Designing a minibinder against a glutaredoxin family protein

The target is a glutaredoxin family protein from the Bacteroidota/Chlorobiota group, and the sequence used may be just one domain of it.

Target sequence: MFARFFRRRAKPAITMIFLSKEDCHLCDVALEAVEQARRKYPFNLEIIKIQQGDEWWERYWDKIPVGLIDGAMIFKYRIEAEELVRKVKSRSQNLTS

The starting binder is a helical protein of 92 residues: SEEDEEIDSFLDQFSDIISEVEKLAKKGGDEGGIDKLQREMKRLIRRFRRVLKKNPDLLRQAEDILKTLKERHSNNEEIARFARHAIRLLKS

Predicted complex (target, then binder):
Amino acid sequence: MFARFFRRRAKPAITMIFLSKEDCHLCDVALEAVEQARRKYPFNLEIIKIQQGDEWWERYWDKIPVGLIDGAMIFKYRIEAEELVRKVKSRSQNLTS
Amino acid sequence: SEEDEEIDSFLDQFSDIISEVEKLAKKGGDEGGIDKLQREMKRLIRRFRRVLKKNPDLLRQAEDILKTLKERHSNNEEIARFARHAIRLLKS
Repeated sequence: MFARFFRRRAKPAITMIFLSKEDCHLCDVALEAVEQARRKYPFNLEIIKIQQGDEWWERYWDKIPVGLIDGAMIFKYRIEAEELVRKVKSRSQNLTS
Repeated sequence: SEEDEEIDSFLDQFSDIISEVEKLAKKGGDEGGIDKLQREMKRLIRRFRRVLKKNPDLLRQAEDILKTLKERHSNNEEIARFARHAIRLLKS
């Protein structure tokens, strides 16, 4: 609860693209975990509901939900908030190095 | 976790079968290939039955993928039959 009190707020430099679709229970569960993670370690979130004909659909329609950062798949199907915080922190540290 | 790994393994293998079904759809027909994929899907669902029963969200995801497959190939009765059979297996 306490170890994050001097995190710089000059960002977030990290944006997650969260690929979703209509009527998707796993998407709802994963998004809740993503929002929980964002409350602990802020990062930008862009939610895209994929549809036939867009660039995301052909690659990801059968893997939803998907979380992408800088084009890299951070998770597919499921994620826990604590795990996501660790993954985002790791990438944030790499950006500052 | 070990259960999360099983869920991911199921979905990866499930997605591989779906991809193969779509490849056959692009070739303009079923030359016995969809029958093979149907048997592979049956074996996969039976192998992961315990994980599917324990995880209603997983079962719903698999069903939604099969419904989407049908919608993507609405004029292909062989794919519709594949999807209906797989949905029946998921719910059994």

The target's site includes helix residues His25, Leu26, Trp57 and Glu58, a loop running from Trp61 to Pro65, and the stretch from Lys76 to Arg78. The binder meets it with helices 1 and 3. Every structure and outcome here is a computer prediction, untested by experiment.

Each design makes one or more swaps in the working design, the best binder so far, and is compared with it.

1. Q: What does D64A/T68L do in helix 3? A: Predicted affinity stays about level. The binder's Asp64 only grazes target Lys21 and Asp23, and alanine makes no lasting contact. Leu68 lies against target Trp57 and Trp61, as threonine does, and also reaches target Lys21, while binder Leu69 settles on that same Trp61. The added packing brings no net benefit, and the starting binder remains the working design.

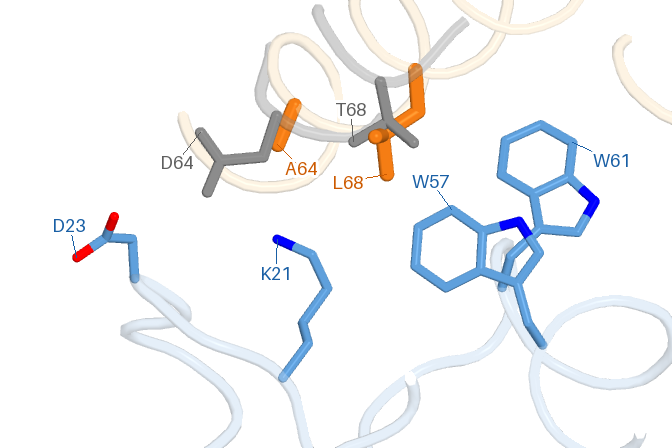
D64A/T68L is shown near target Lys21, Asp23, Trp57 and Trp61, with old side chains gray, new ones orange and target residues blue. Here and below, any dashes link polar atoms that lie close in one sampled model; some don't hold up in repeat predictions, and the text doesn't count them.

2. Q: What about E22G/D57E, in helices 1 and 3? A: There is little change in predicted affinity. Glycine gives up binder Glu22's faint contact with target Trp61. Binder Asp57 brushes target His25, Leu26 and Val29, whereas the longer glutamate rests on that histidine. Both positions seem peripheral in this pose, and neither swap is kept.

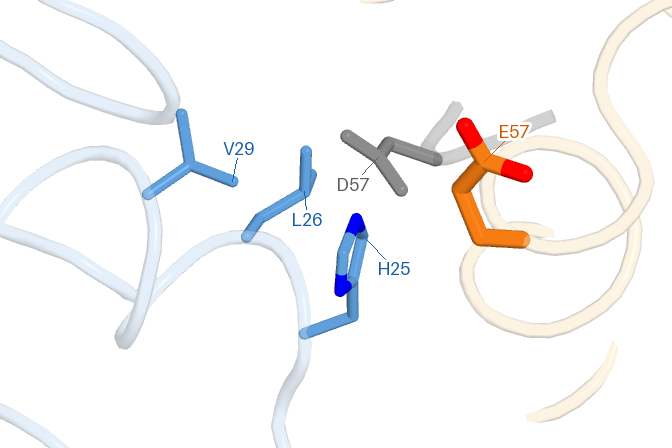
D57E is shown with target His25, Leu26 and Val29.

3. Q: How does L11A, in helix 1, fare? A: Predicted affinity falls. The binder's Leu11 sits against target Tyr77, and with alanine there the binder cannot be placed reliably on the target. A methyl group probably covers too little of the aromatic ring to anchor the helix. Leucine stays.

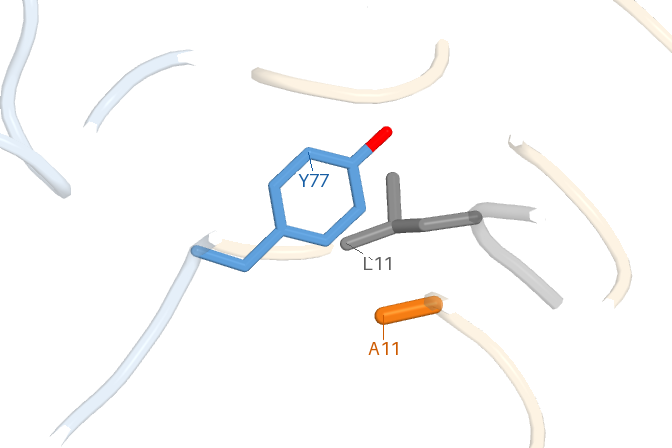
L11A is shown with target Tyr77.

4. Q: What follows from I18T, further along helix 1? A: Predicted affinity hardly moves. The binder's Ile18 leans on target Trp61, while the smaller, more polar threonine just skims target Asp62. That hydrophobic contact appears dispensable in the starting binder. The swap is set aside.

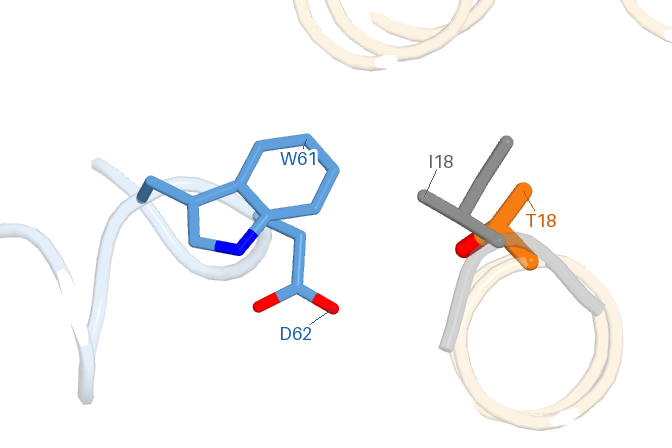
I18T is shown with target Trp61 and Asp62.

5. Q: What happens when L69F puts an aromatic ring in helix 3? A: Predicted affinity is much the same. Phenylalanine turns binder Leu69's glancing contact with target Trp61 into real packing. Elsewhere, binder Asp12 gains a hydrogen bond to target Tyr77, but binder Ile65 leaves target Asp62. These changes may offset one another, and the working design is unchanged.

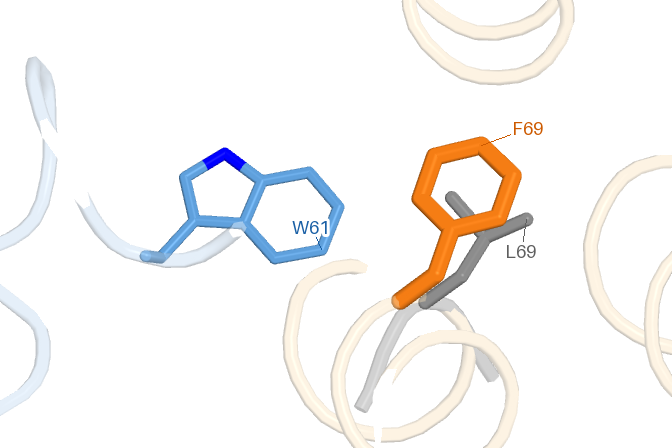
L69F is shown with target Trp61.

6. Q: How does the interface take I7D, a new charge in helix 1? A: Predicted affinity holds steady. The binder's Ile7 packs against target Arg78, and aspartate forms a salt bridge with it instead. New hydrogen bonds join the backbone of binder Leu11 to target Tyr77, and binder Asp57 to target His25. Arginine has both a hydrocarbon stem and a charged tip, which may be why either partner serves. The swap is not kept.

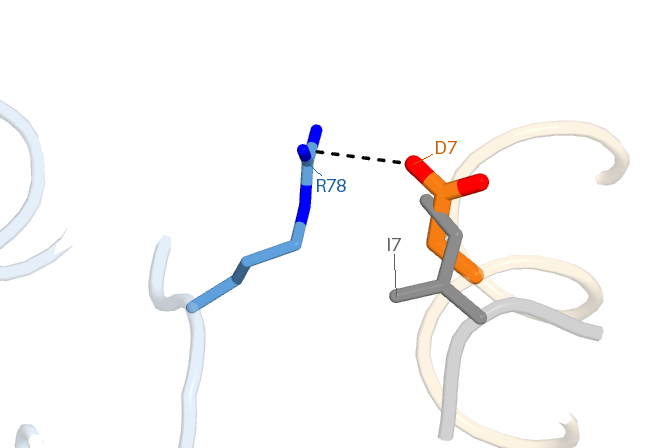
I7D is shown with target Arg78.

7. Q: What does T68F do in helix 3? A: Predicted affinity is again about unchanged. Phenylalanine keeps threonine's contacts with target Trp57 and Trp61 and extends to target Gln52, while binder Asp57 gains a hydrogen bond to target His25. As in design 1, there seems to be room for bulk here but no reward for it. Threonine stays.

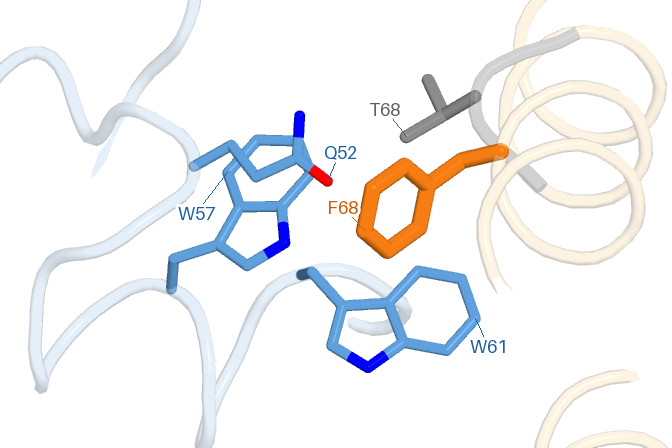
T68F is shown with target Gln52, Trp57 and Trp61.

8. Q: What comes of E22G/R72F, in helices 1 and 3? A: Predicted affinity shows no real shift. Glycine again drops the binder's light touch on target Trp61. Binder Arg72 forms a salt bridge with target Glu58 and lies on that tryptophan, whereas phenylalanine rests on target Gln52 and Trp57. Binder Ile65 also loses target Asp62. The ring's new packing may make up for what is lost, but neither swap is carried forward.

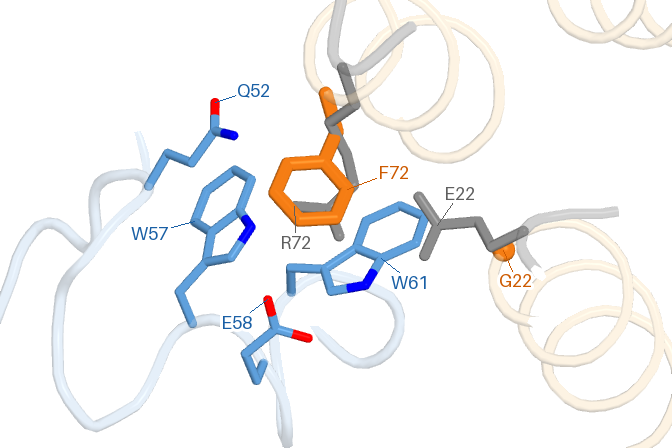
E22G/R72F is shown with target Gln52, Trp57, Glu58 and Trp61.

9. Q: What is the effect of S19D in helix 1? A: Predicted affinity rises sharply. The binder's Ser19 has no stable partner, but aspartate forms a salt bridge with target Lys63, despite lying near the like charge of target Asp62. More of the helix engages too: binder Asp8 pairs with target Arg78, binder Ile18 packs against target Asp62, and binder Glu22 against target Trp61. The new charge pair plausibly seats the whole helix more closely. This becomes the working design.

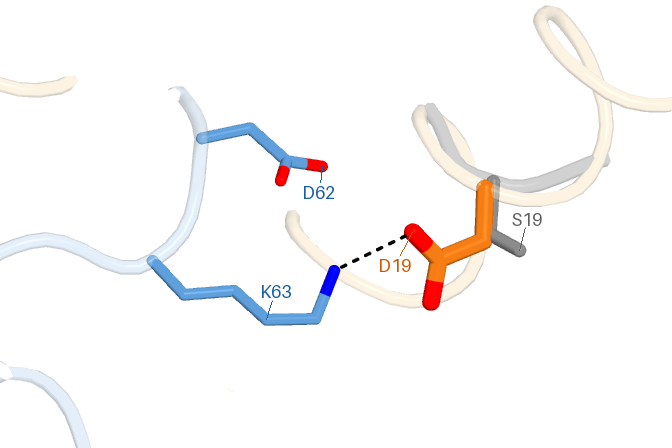
S19D is shown with target Asp62 and Lys63, with the old binder overlaid on the new pose.

10. Q: With Asp19 in the binder, what does R72I do in helix 3? A: Predicted affinity falls steeply. Isoleucine touches target Trp57 and Trp61 but cannot keep arginine's salt bridge to target Glu58, although binder Asp12 gains one with target Lys76. Design 8 loses the Glu58 bridge at no net cost, so the bridge may matter more in the present pose, or isoleucine may compensate less well than a broad ring. Arginine stays.

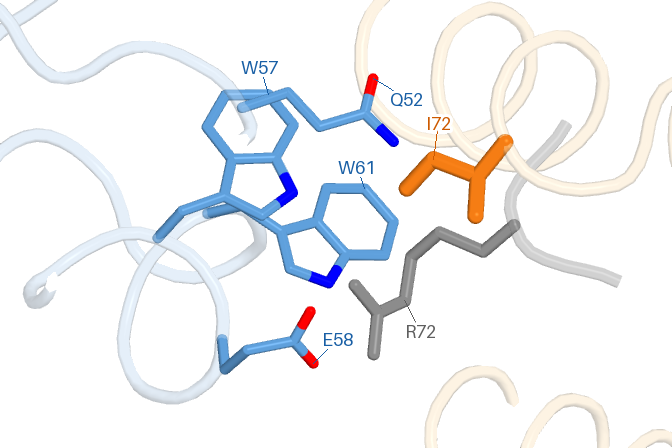
R72I is shown with target Gln52, Trp57, Glu58 and Trp61.

11. Q: How does I7L/E77P, in helices 1 and 4, compare? A: Predicted affinity rises. Binder Leu7 lies against target Arg78 just as isoleucine does, and neither glutamate nor proline at binder position 77 makes a lasting target contact. The contacts do not explain the gain. Leucine generally suits a helix better than isoleucine, and proline stiffens the backbone, but neither swap is tested alone. Both enter the working design.

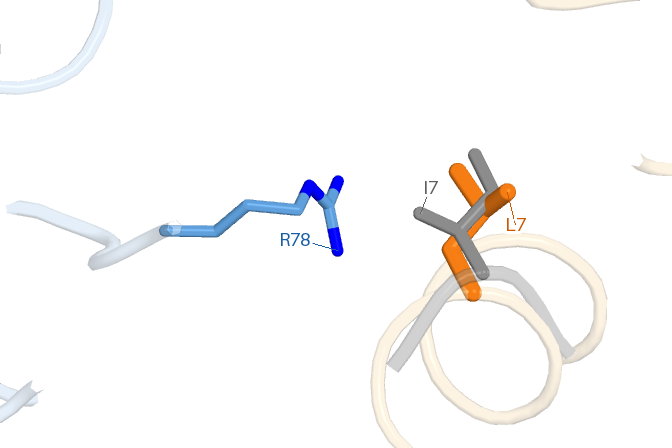
I7L is shown with target Arg78.

12. Q: What about I18V/T68I, in helices 1 and 3? A: Predicted affinity falls. The shorter Val18 keeps the binder's contact with target Trp61 but loses target Asp62, while Ile68 meets target Trp57 and Trp61 as threonine does. Binder Ser15 moves its hydrogen bond from target Lys76 to Tyr77. Helix 1 may sit less well, though I18T is tolerated in the starting binder and the loss cannot be assigned to either swap. Both are dropped.

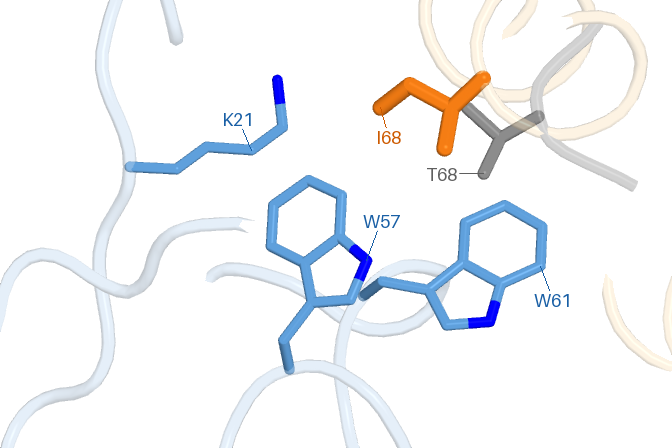
T68I is shown with target Lys21, Trp57 and Trp61.

13. Q: What does Q61H do in helix 3? A: Predicted affinity rises. The binder's Gln61 packs against target Leu26 and hydrogen bonds to the backbone of target Ile64. Histidine preserves both interactions and adds contact with target Tyr77. A flat ring with polar nitrogens seems well suited to a spot that offers both nonpolar surface and a backbone partner. His61 joins the working design.

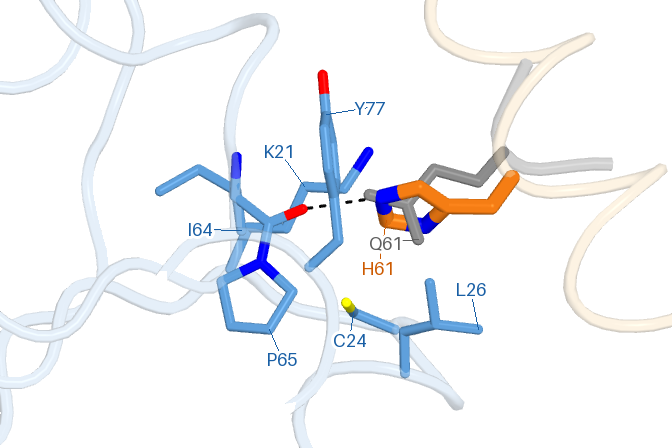
Q61H is shown with target Lys21, Cys24, Leu26, Ile64, Pro65 and Tyr77.

14. Q: How does L11N/D12R play out in helix 1? A: Predicted affinity falls. The binder's Leu11 now spans target Tyr77 and Arg78, and asparagine retains only the tyrosine. Binder Asp12 grazes target Lys76, while arginine finds no regular partner. Binder His61 also loses target Tyr77, and binder Arg72 loses a contact it has acquired with target Trp57. Reduced hydrophobic cover at position 11 would fit design 3, but the charge reversal may contribute. Neither swap is kept.

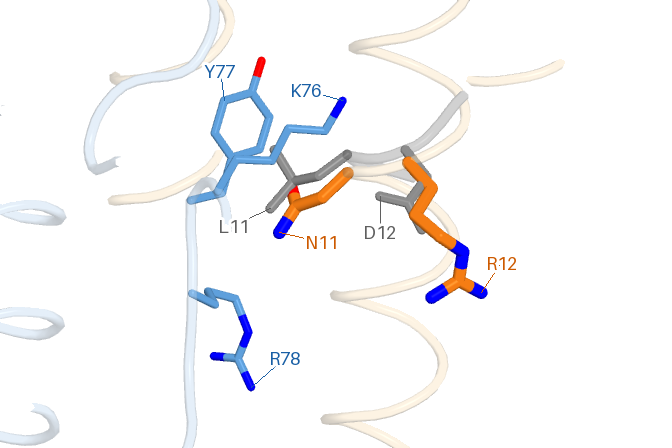
L11N/D12R is shown with target Lys76, Tyr77 and Arg78.

15. Q: What happens with S15M/H61I, in helices 1 and 3? A: Predicted affinity falls a long way, and no reliable bound arrangement emerges. In the working design, binder Ser15 hydrogen bonds to target Lys76 and touches target Tyr77, while binder His61 bonds to the backbone of target Ile64 and packs against target Leu26 and Tyr77. Neither nonpolar replacement is a good hydrogen-bonding partner, and methionine needs more room than serine. Either swap could be responsible, and both are discarded.

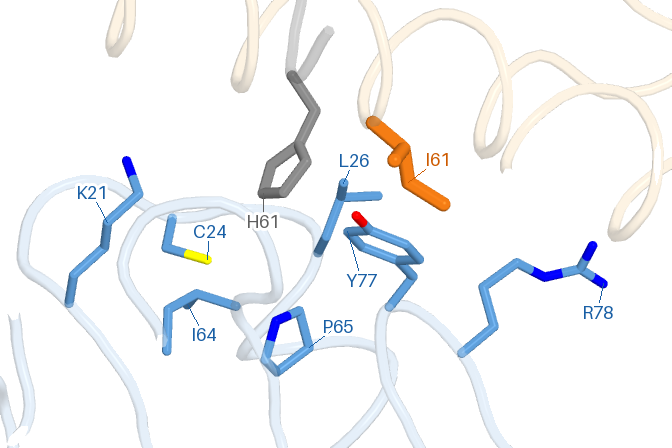
H61I is shown with target Lys21, Cys24, Leu26, Ile64, Pro65, Tyr77 and Arg78.

16. Q: What does T68V do in helix 3? A: Predicted affinity is essentially unchanged. Valine has nearly threonine's shape and meets the same target Trp57 and Trp61, though binder Arg72 comes away from the first of these. The threonine hydroxyl therefore seems unimportant. The working design stays as it is.

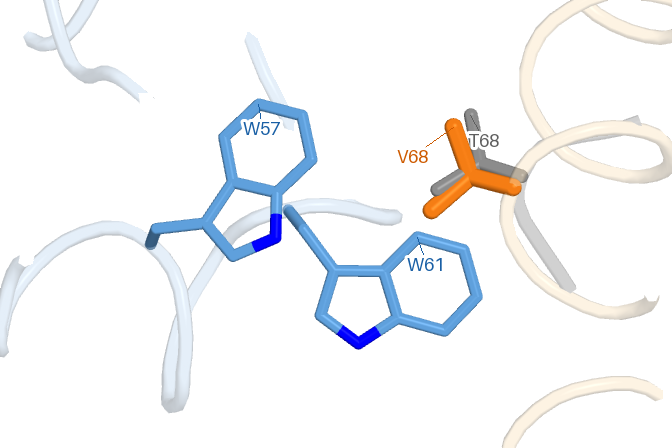
T68V is shown with target Trp57 and Trp61.

17. Q: What about I65M, a turn earlier in helix 3? A: Predicted affinity falls. The binder's Ile65 sits on target Trp61 and Asp62, while methionine keeps the aspartate but trades the tryptophan for target Tyr77. Binder His61 loses that tyrosine, binder Ser15 shifts its hydrogen bond to it from target Lys76, and binder Arg72 loses target Trp57. The longer, flexible chain may unsettle its neighbors. Isoleucine stays.

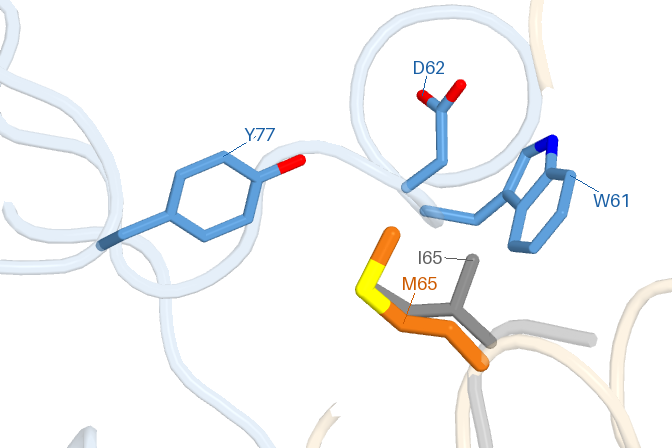
I65M is shown with target Trp61, Asp62 and Tyr77.

18. Q: How does L11Y fare in helix 1? A: Predicted affinity falls. Tyrosine keeps leucine's contact with target Tyr77 but not with target Arg78, and new packing between binder Leu58 and target Leu26 does not make up the difference. Smaller, more polar and larger replacements have all appeared in poorer designs, suggesting that leucine's shape matters along with its hydrophobicity. Leucine stays.

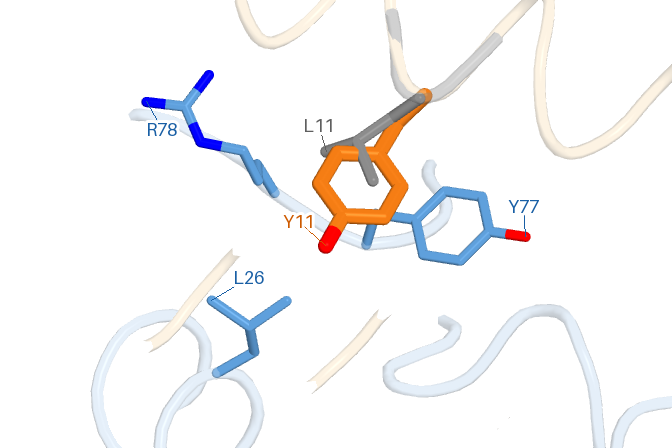
L11Y is shown with target Leu26, Tyr77 and Arg78.

19. Q: What does E22R/D57N do in helices 1 and 3? A: Predicted affinity stays about where it is. Like glutamate, binder Arg22 lies on target Trp61. It adds packing and a salt bridge with target Asp62 and a hydrogen bond to the backbone of target Glu58, but comes near the positive target Lys63. Binder Asn57 keeps aspartate's hydrogen bond and packing with target His25, and binder Ser15 gains a bond to target Lys63. Repulsion may cancel the gains, and neither swap is kept.

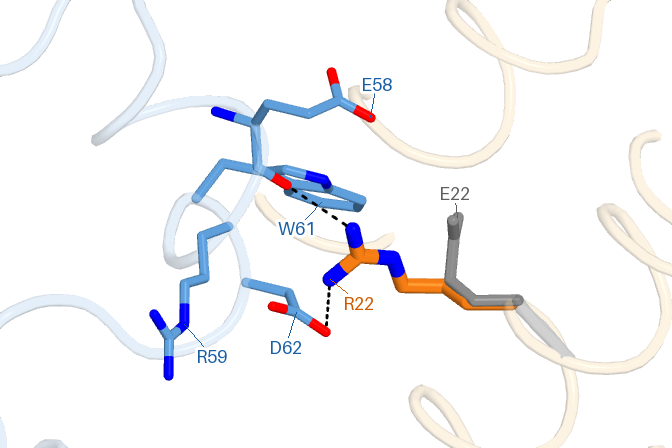
E22R is shown with target Glu58, Arg59, Trp61 and Asp62.

The best binder overall is design 13, carrying I7L/S19D/Q61H/E77P. Its predicted affinity is far above that of the starting binder, and its interface is modelled with confidence.

Final sequence: SEEDEELDSFLDQFSDIIDEVEKLAKKGGDEGGIDKLQREMKRLIRRFRRVLKKNPDLLRHAEDILKTLKERHSNNPEIARFARHAIRLLKS

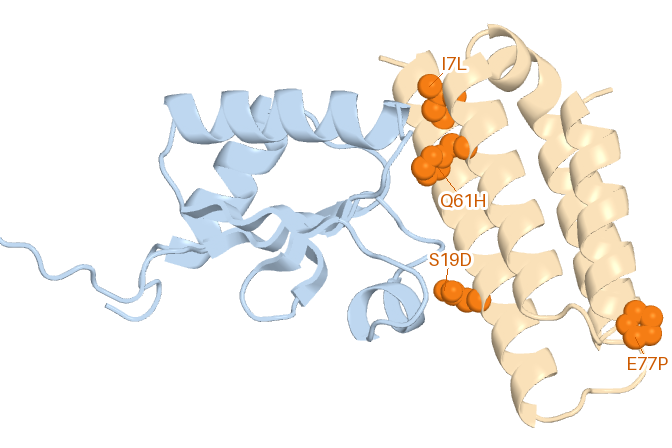
The whole final complex is shown with the target pale blue, the binder pale orange and the side chains that differ from the start as orange spheres.

What does this target want from a binder? Along helix 1, the predictions favor aspartate at position 19 to pair with target Lys63, and leucine at 11 to cover target Tyr77 and Arg78. The best design also surrounds that arginine with binder Asp4, Leu7 and Asp8, and uses the small, polar Ser15 to bond to target Lys76. Its Leu7 and Pro77 are supported only as a pair.

Along helix 3, the predictions favor histidine at 61, which combines ring packing with a hydrogen bond to the target backbone. They also favor isoleucine at 65 against target Trp61 and Asp62, and arginine at 72 to reach target Glu58 across the tryptophans.

They argue against replacing binder Leu11, putting methionine at 65 or isoleucine at 72, making 15 and 61 nonpolar together, and combining valine at 18 with isoleucine at 68. Otherwise, binder positions 22, 57, 68 and 69 tolerate the swaps tried, but extra contacts there bring no gain in predicted affinity.